The target is ribosome maturation factor RimM from Alicyclobacillaceae.

Target sequence: MADTYYTVGAITGTHGLRGEVKVISRTDFPQVRFRKGSRLYIRQPGGTPVAEVTVRSGRRHKHWWLVAFEDMLSINDVERFKGMELCVHASQLQTLPEGTYYIHDLIGLEVVADDGRWVGRLVEVLRPGANDVYVVRGPLQKNDVLLPAIPDCVLDVDLAAKRMTVHLLPGLLDEDEDVDDVVGDVVDDAAEDVEGASQGGVGQRTGAPEGQAEGGAPLDVEER

Starting minibinder: RIIFSAIDYESSKKSIKVLKKLMRLANTLDPDEVRKKGEKLRKEYGVSKELMESALDVVLKYKR

All structures and binding effects here come from computation, not measurement.

## Variant 1

The binder mutations are R to Y at position 1, E to N at 50 and V to A at 58. R1 contacts target G99 and P151, V58 rests on target L126, and E50 has no regular partner. Predicted binding is unchanged, so the starting design remains the incumbent. Y1 lies against target T100, Y101 and Y102, while A58 hardly reaches L126; gains and losses may cancel.

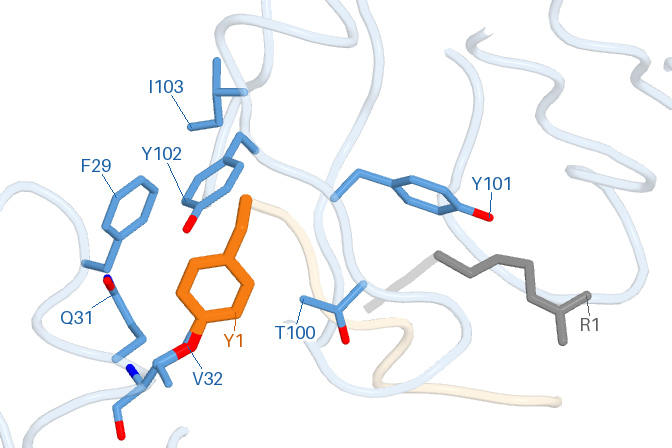
R to Y at position 1 near target T100, Y101 and Y102, with the old side chain gray, the new orange and target residues blue. Throughout, dashed lines are the polar contacts of just the one model drawn; the text counts only contacts that most of the models share.

## Variant 2

This variant combines R to M at position 1, F to E at 4 and K to Q at 40, residues that touch target G99 and P151, Q31, and E192, respectively. The set is predicted to be neutral and is dropped. None of the replacements makes a firm contact, suggesting that the original ones contribute little.

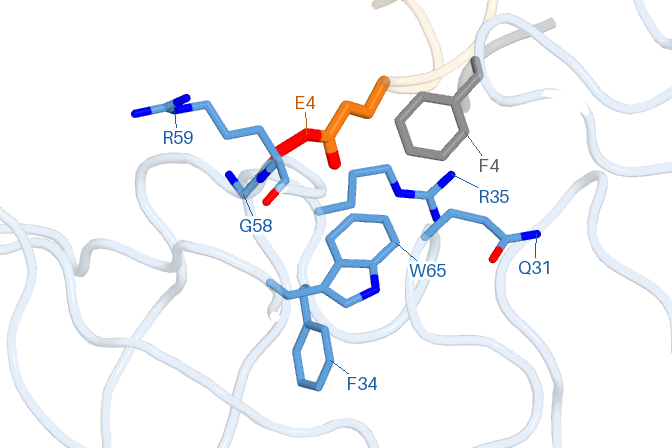
F to E at position 4, near target Q31 and R35.

## Variant 3

K to I at position 40 accompanies A to P at 55. K40 leans on target E192, and A55 grazes target P128. The calculation shows no preference, and the incumbent stays. I40 leaves E192, while binder E50 and E53 gain backbone hydrogen bonds to target A130 and P128, perhaps offsetting the usual cost of proline in a helix.

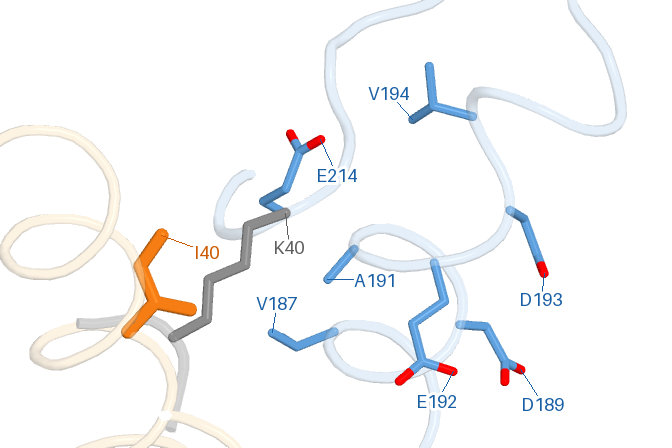
K to I at position 40, near target E192.

## Variant 4

R to N at position 1 comes with Y to L at 9. R1 meets target G99 and P151; Y9, in helix 1, sits among target P148, I150, L169 and L172 and hydrogen-bonds to the P170 backbone. No affinity change is expected, and neither mutation is kept. N1 disengages and L9 retains only L169, but binder I16 picks up target L172, which may compensate.

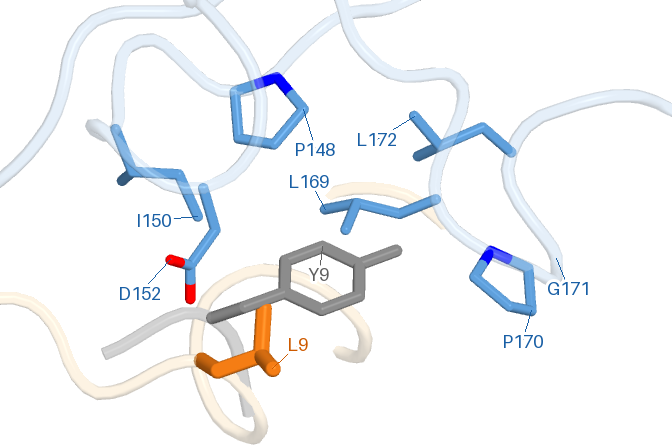
Y to L at position 9, near target P148, I150 and L169.

## Variant 5

The mutations are K to R at position 37, which brushes target D189, and E to N at 50, which has no lasting contact. Predicted binding is unchanged, leaving the incumbent in place. Neither new residue engages the target, the likely reason they matter little.

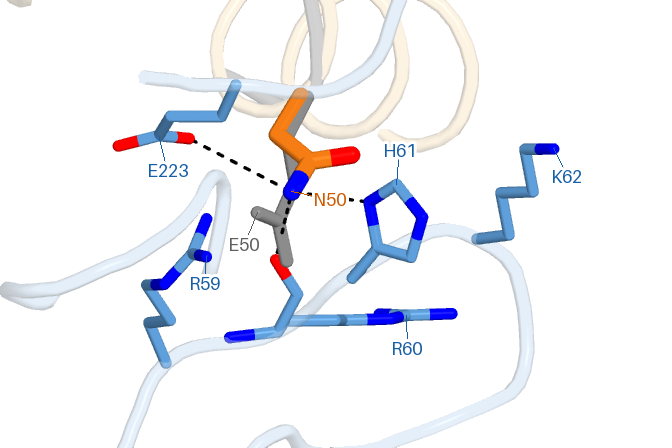
E to N at position 50, with target R59, R60 and K62.

## Variant 6

The sole mutation is S to A at position 12 in helix 1, where serine hydrogen-bonds to target N131 and touches P148. The variant is predicted to bind more tightly and becomes the incumbent. A12 nestles against target P148 and I150, and binder I16 reaches target L172 as the pose adjusts. This nonpolar patch apparently suits a methyl group well enough to outweigh the lost hydrogen bond.

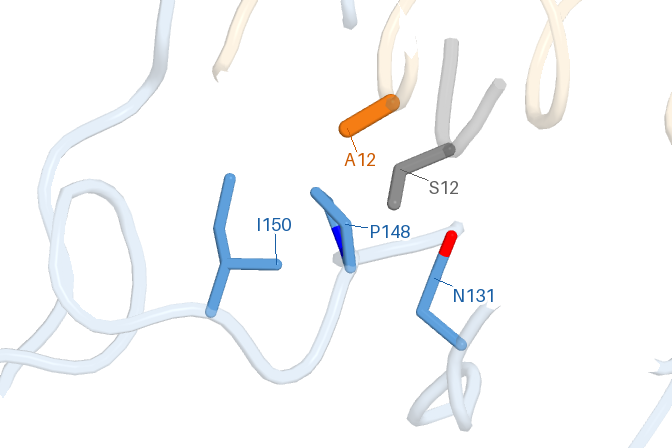
S to A at position 12, near target N131, P148 and I150.

## Variant 7

Here R to Q at position 1 joins Y to F at 62 and R to Q at 64. R1 now lies near target R127; Y62 covers target E124, L126 and V135 and hydrogen-bonds to D144; R64 has no partner. The calculation favors the set, and all three carry forward. F62 keeps E124 and L126, Q1 only skims the target, and Q64 stays free. Relief of charge repulsion with R127 is plausible, though no mutation is tested alone.

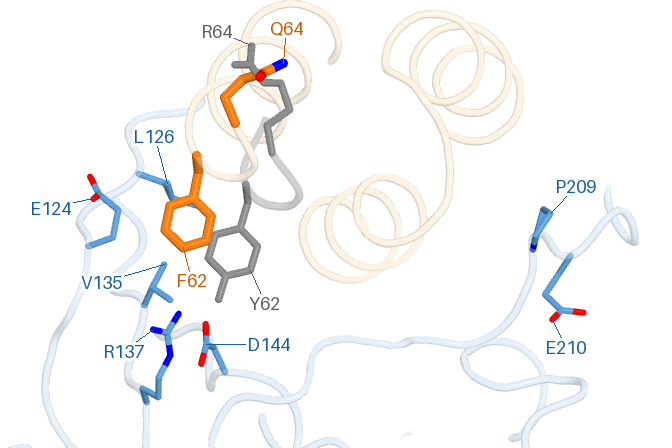
Y to F at position 62 and R to Q at 64, with target E124, L126 and D144.

## Variant 8

This variant has I to Y at position 7, I to V at 16 and K to E at 21. On the target, I7 touches N131, I16 lies on V133, L146, P148 and L172, and K21 meets D181. Predicted binding is reduced, so the incumbent stands. Y7 and E21 lose contact, and V16 keeps only L146 and P148. Thinner packing and a negative charge near acidic D181 could both contribute.

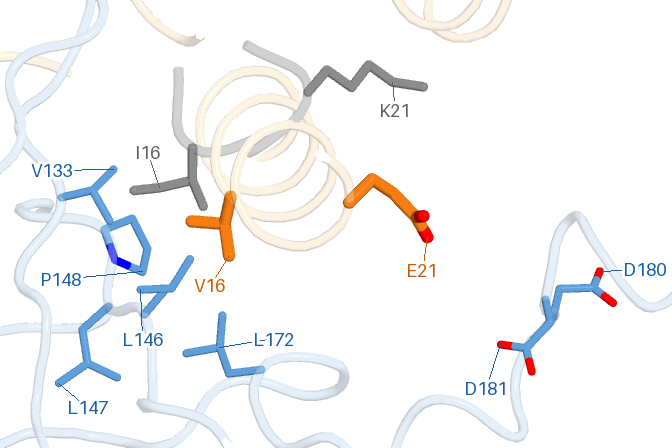
I to V at position 16 and K to E at 21, with target L146, P148 and D181.

## Variant 9

A to N at position 12 is combined with K to Q at 20 and Y to H at 45. A12 touches target P148, and Y45 grazes target D181. K20 forms salt bridges with target D174 and E177, rests on L146 and hydrogen-bonds to the L172 backbone. The combination is predicted to be deleterious and is discarded. N12 hydrogen-bonds to target N131 and H45 is unengaged. Q20 loses the salt bridges, and binder R24 loses its own to E177, so weaker charge pairing is a likely cause.

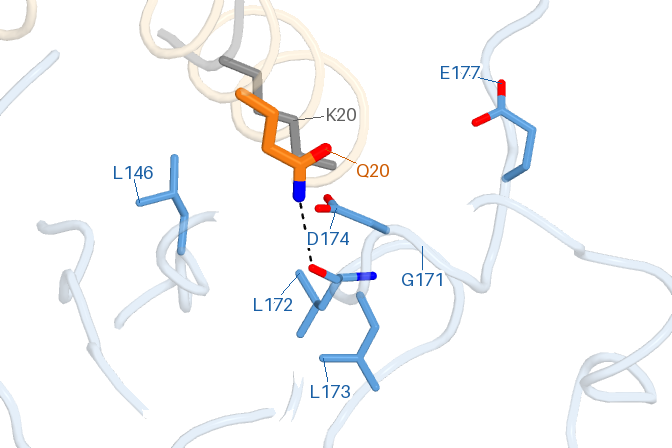
K to Q at position 20, near target D174 and E177.

## Variant 10

The mutations are K to H at position 20, A to V at 55 and K to M at 63. K20 engages target L146, L172, D174 and E177, A55 brushes target P128, and K63 has no partner. The calculation strongly disfavors this variant, and it is dropped. No reliable binding pose emerges, so new contacts cannot be read. A short, mostly uncharged histidine may serve the acidic site poorly, but the other mutations could share the blame.

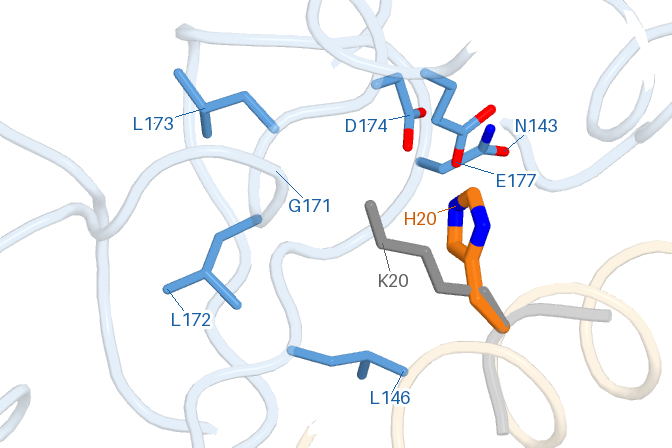
K to H at position 20, overlaid on the earlier pose near target L172, D174 and E177.

## Variant 11

Helix 1 receives K to M at position 13 and I to V at 16. K13 skims target P170 and G171, while I16 lies on target V133, L146, P148 and L172. The pair is expected to enhance affinity and is adopted. M13 takes over L172, V16 keeps P148, and binder K20 adds a hydrogen bond to the target G171 backbone. Since V16 also appears in disfavored variant 8, methionine's nonpolar contact is the likelier, though unproven, source of the gain.

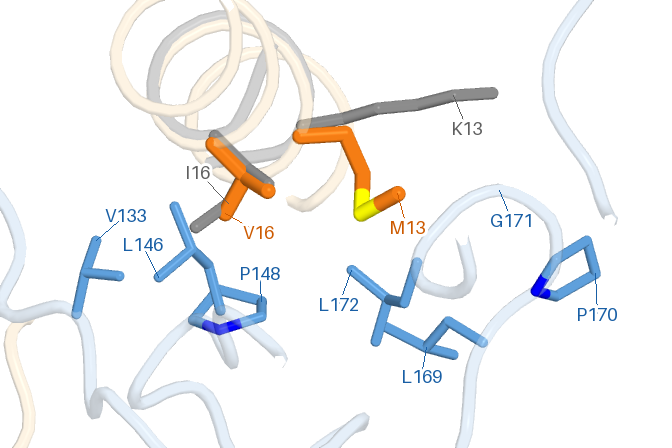
K to M at position 13 and I to V at 16, near target P148 and L172.

## Variant 12

L to I at position 19 is paired with E to K at 44. L19 rests on target V133; E44 has no regular contact. The predicted effect is neutral, and the incumbent is retained. I19 touches target P128, V133 and L146, while K44 only grazes target D181 and G184. Either aliphatic side chain seems adequate at 19.

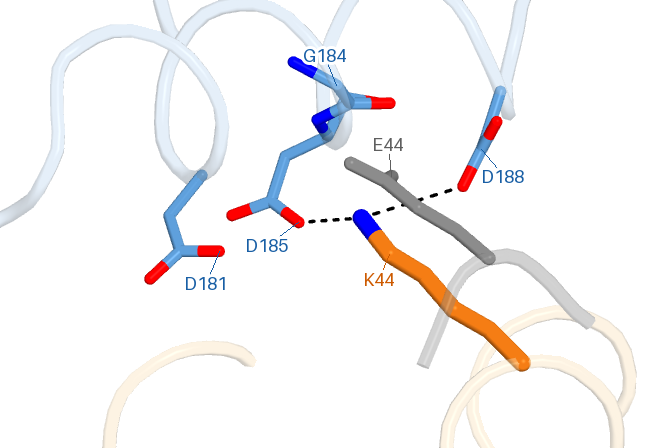
E to K at position 44, near target D181 and G184.

## Variant 13

The mutations are I to Y at position 7, L to Y at 25 and A to Y at 55. I7 touches target A130 and N131, L25 is unengaged, and A55 hardly reaches target P128. Predicted binding is improved, and all three enter the incumbent. Y25 hydrogen-bonds to target D185 and Y55 lies against P128, whereas Y7 merely brushes target Q31. Aromatic rings pair well with proline, and added reach at 25 and 55 may explain the gain, though their effects are not separated.

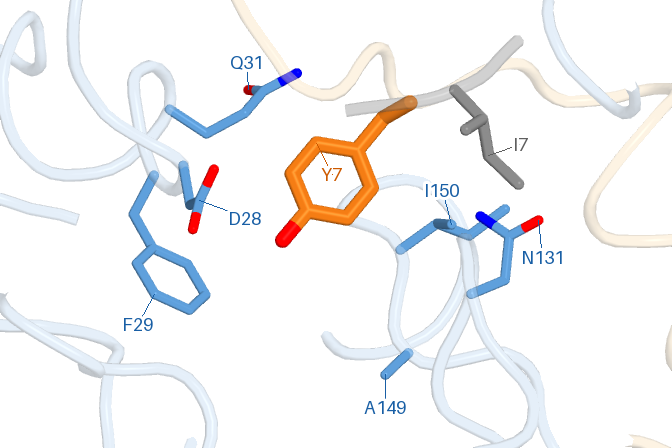
I to Y at position 7, near target Q31 and N131.

## Variant 14

This variant carries S to M at position 15, K to R at 20 and E to K at 44. S15 and E44 lightly touch target N131 and D185, respectively; K20 bonds to the target's G171 and L172 backbone and pairs with D174 and E177. Affinity is expected to stay similar, and nothing is adopted. M15 covers target P128, N131 and V133, and K44 remains peripheral. R20 keeps the backbone bonds without the salt bridges; its retained charge or M15's packing may compensate.

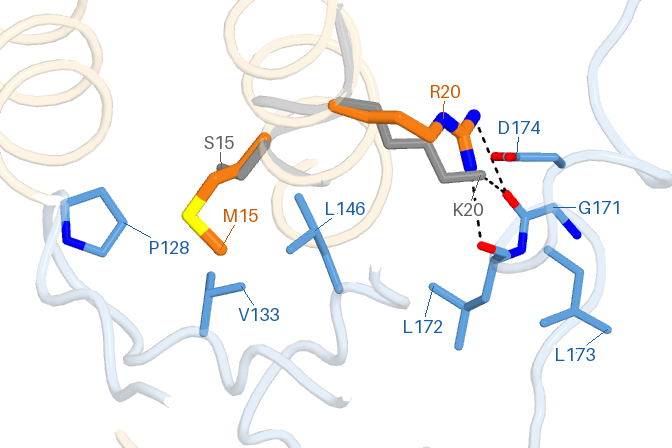
S to M at position 15 and K to R at 20, with target P128, V133 and L172.

## Variant 15

V to I at position 18 accompanies L to I at 19 and V to T at 58. V18 has no partner, L19 touches target V133, and V58 meets target L126 and P128. With predicted binding unchanged, the incumbent stays. I18 remains free, I19 moves to target P128 and L146, and T58 keeps L126. These similarly sized replacements probably just redistribute packing.

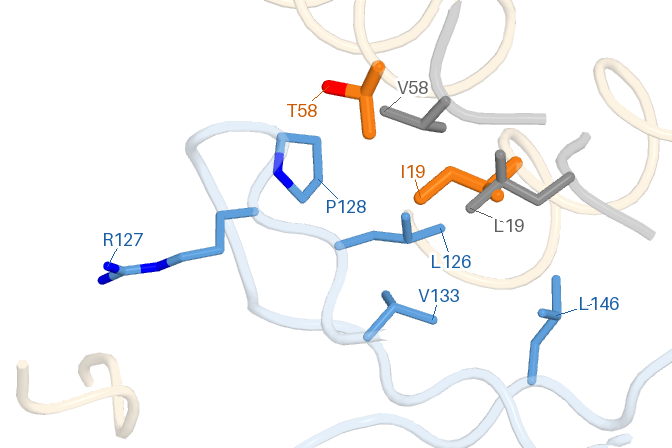
L to I at position 19 and V to T at 58, near target L126, P128 and L146.

## Variant 16

The only mutation is A to M at position 12, where alanine now rests on target I150. The variant is predicted to bind more weakly and is not kept. M12 touches target N131, P148 and I150, so the contacts alone do not explain the loss. The larger side chain may crowd a snug site.

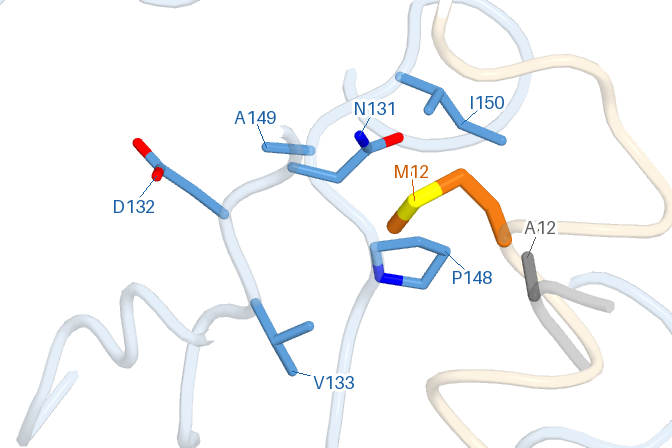
A to M at position 12, near target N131, P148 and I150.

## What the predictions favor

Variant 13 is the best overall, with predicted binding greatly improved over the start. It accumulates the mutations of variants 6, 7, 11 and 13.

Final sequence: QIIFSAYDYESAMKSVKVLKKLMRYANTLDPDEVRKKGEKLRKEYGVSKELMESYLDVVLKFKQ

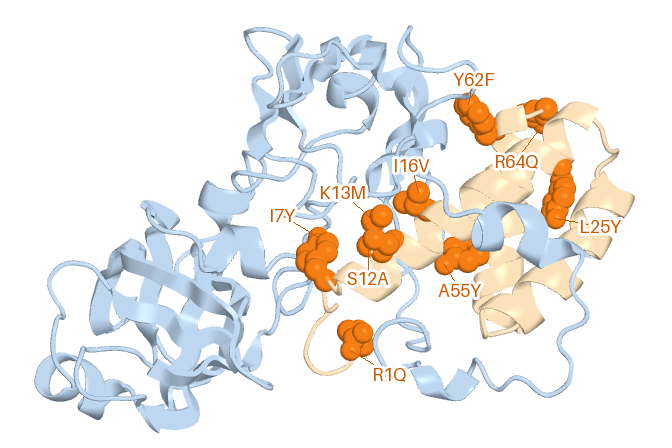
The final complex, with the target pale blue, the binder pale orange and side chains that differ from the start as orange spheres.

The predictions favor a nonpolar face on binder helix 1: Y9, A12, M13, V16, L19 and M23 cover target V133, L146, P148, I150, L169 and L172. Position 12 gives the clearest lesson, since single mutations favor small, nonpolar alanine over both serine and methionine. Positions 9 and 19 appear to tolerate other hydrophobic residues.

Farther along, the target's acidic stretch favors positive charges and hydrogen-bond donors. Binder K20 and R24 pair with target D174 and E177, while K21 and Y25 meet target D181 and D185. On helix 3, binder S54 hydrogen-bonds to the target P128 backbone, and aromatic or aliphatic Y55, V58 and F62 cover target L126, P128 and V135.

The calculations argue against bulk at position 12 and, less directly because those mutations come in groups, against losing the positive charge at 20, placing an acid at 21, or leaving a positive side chain beside target R127.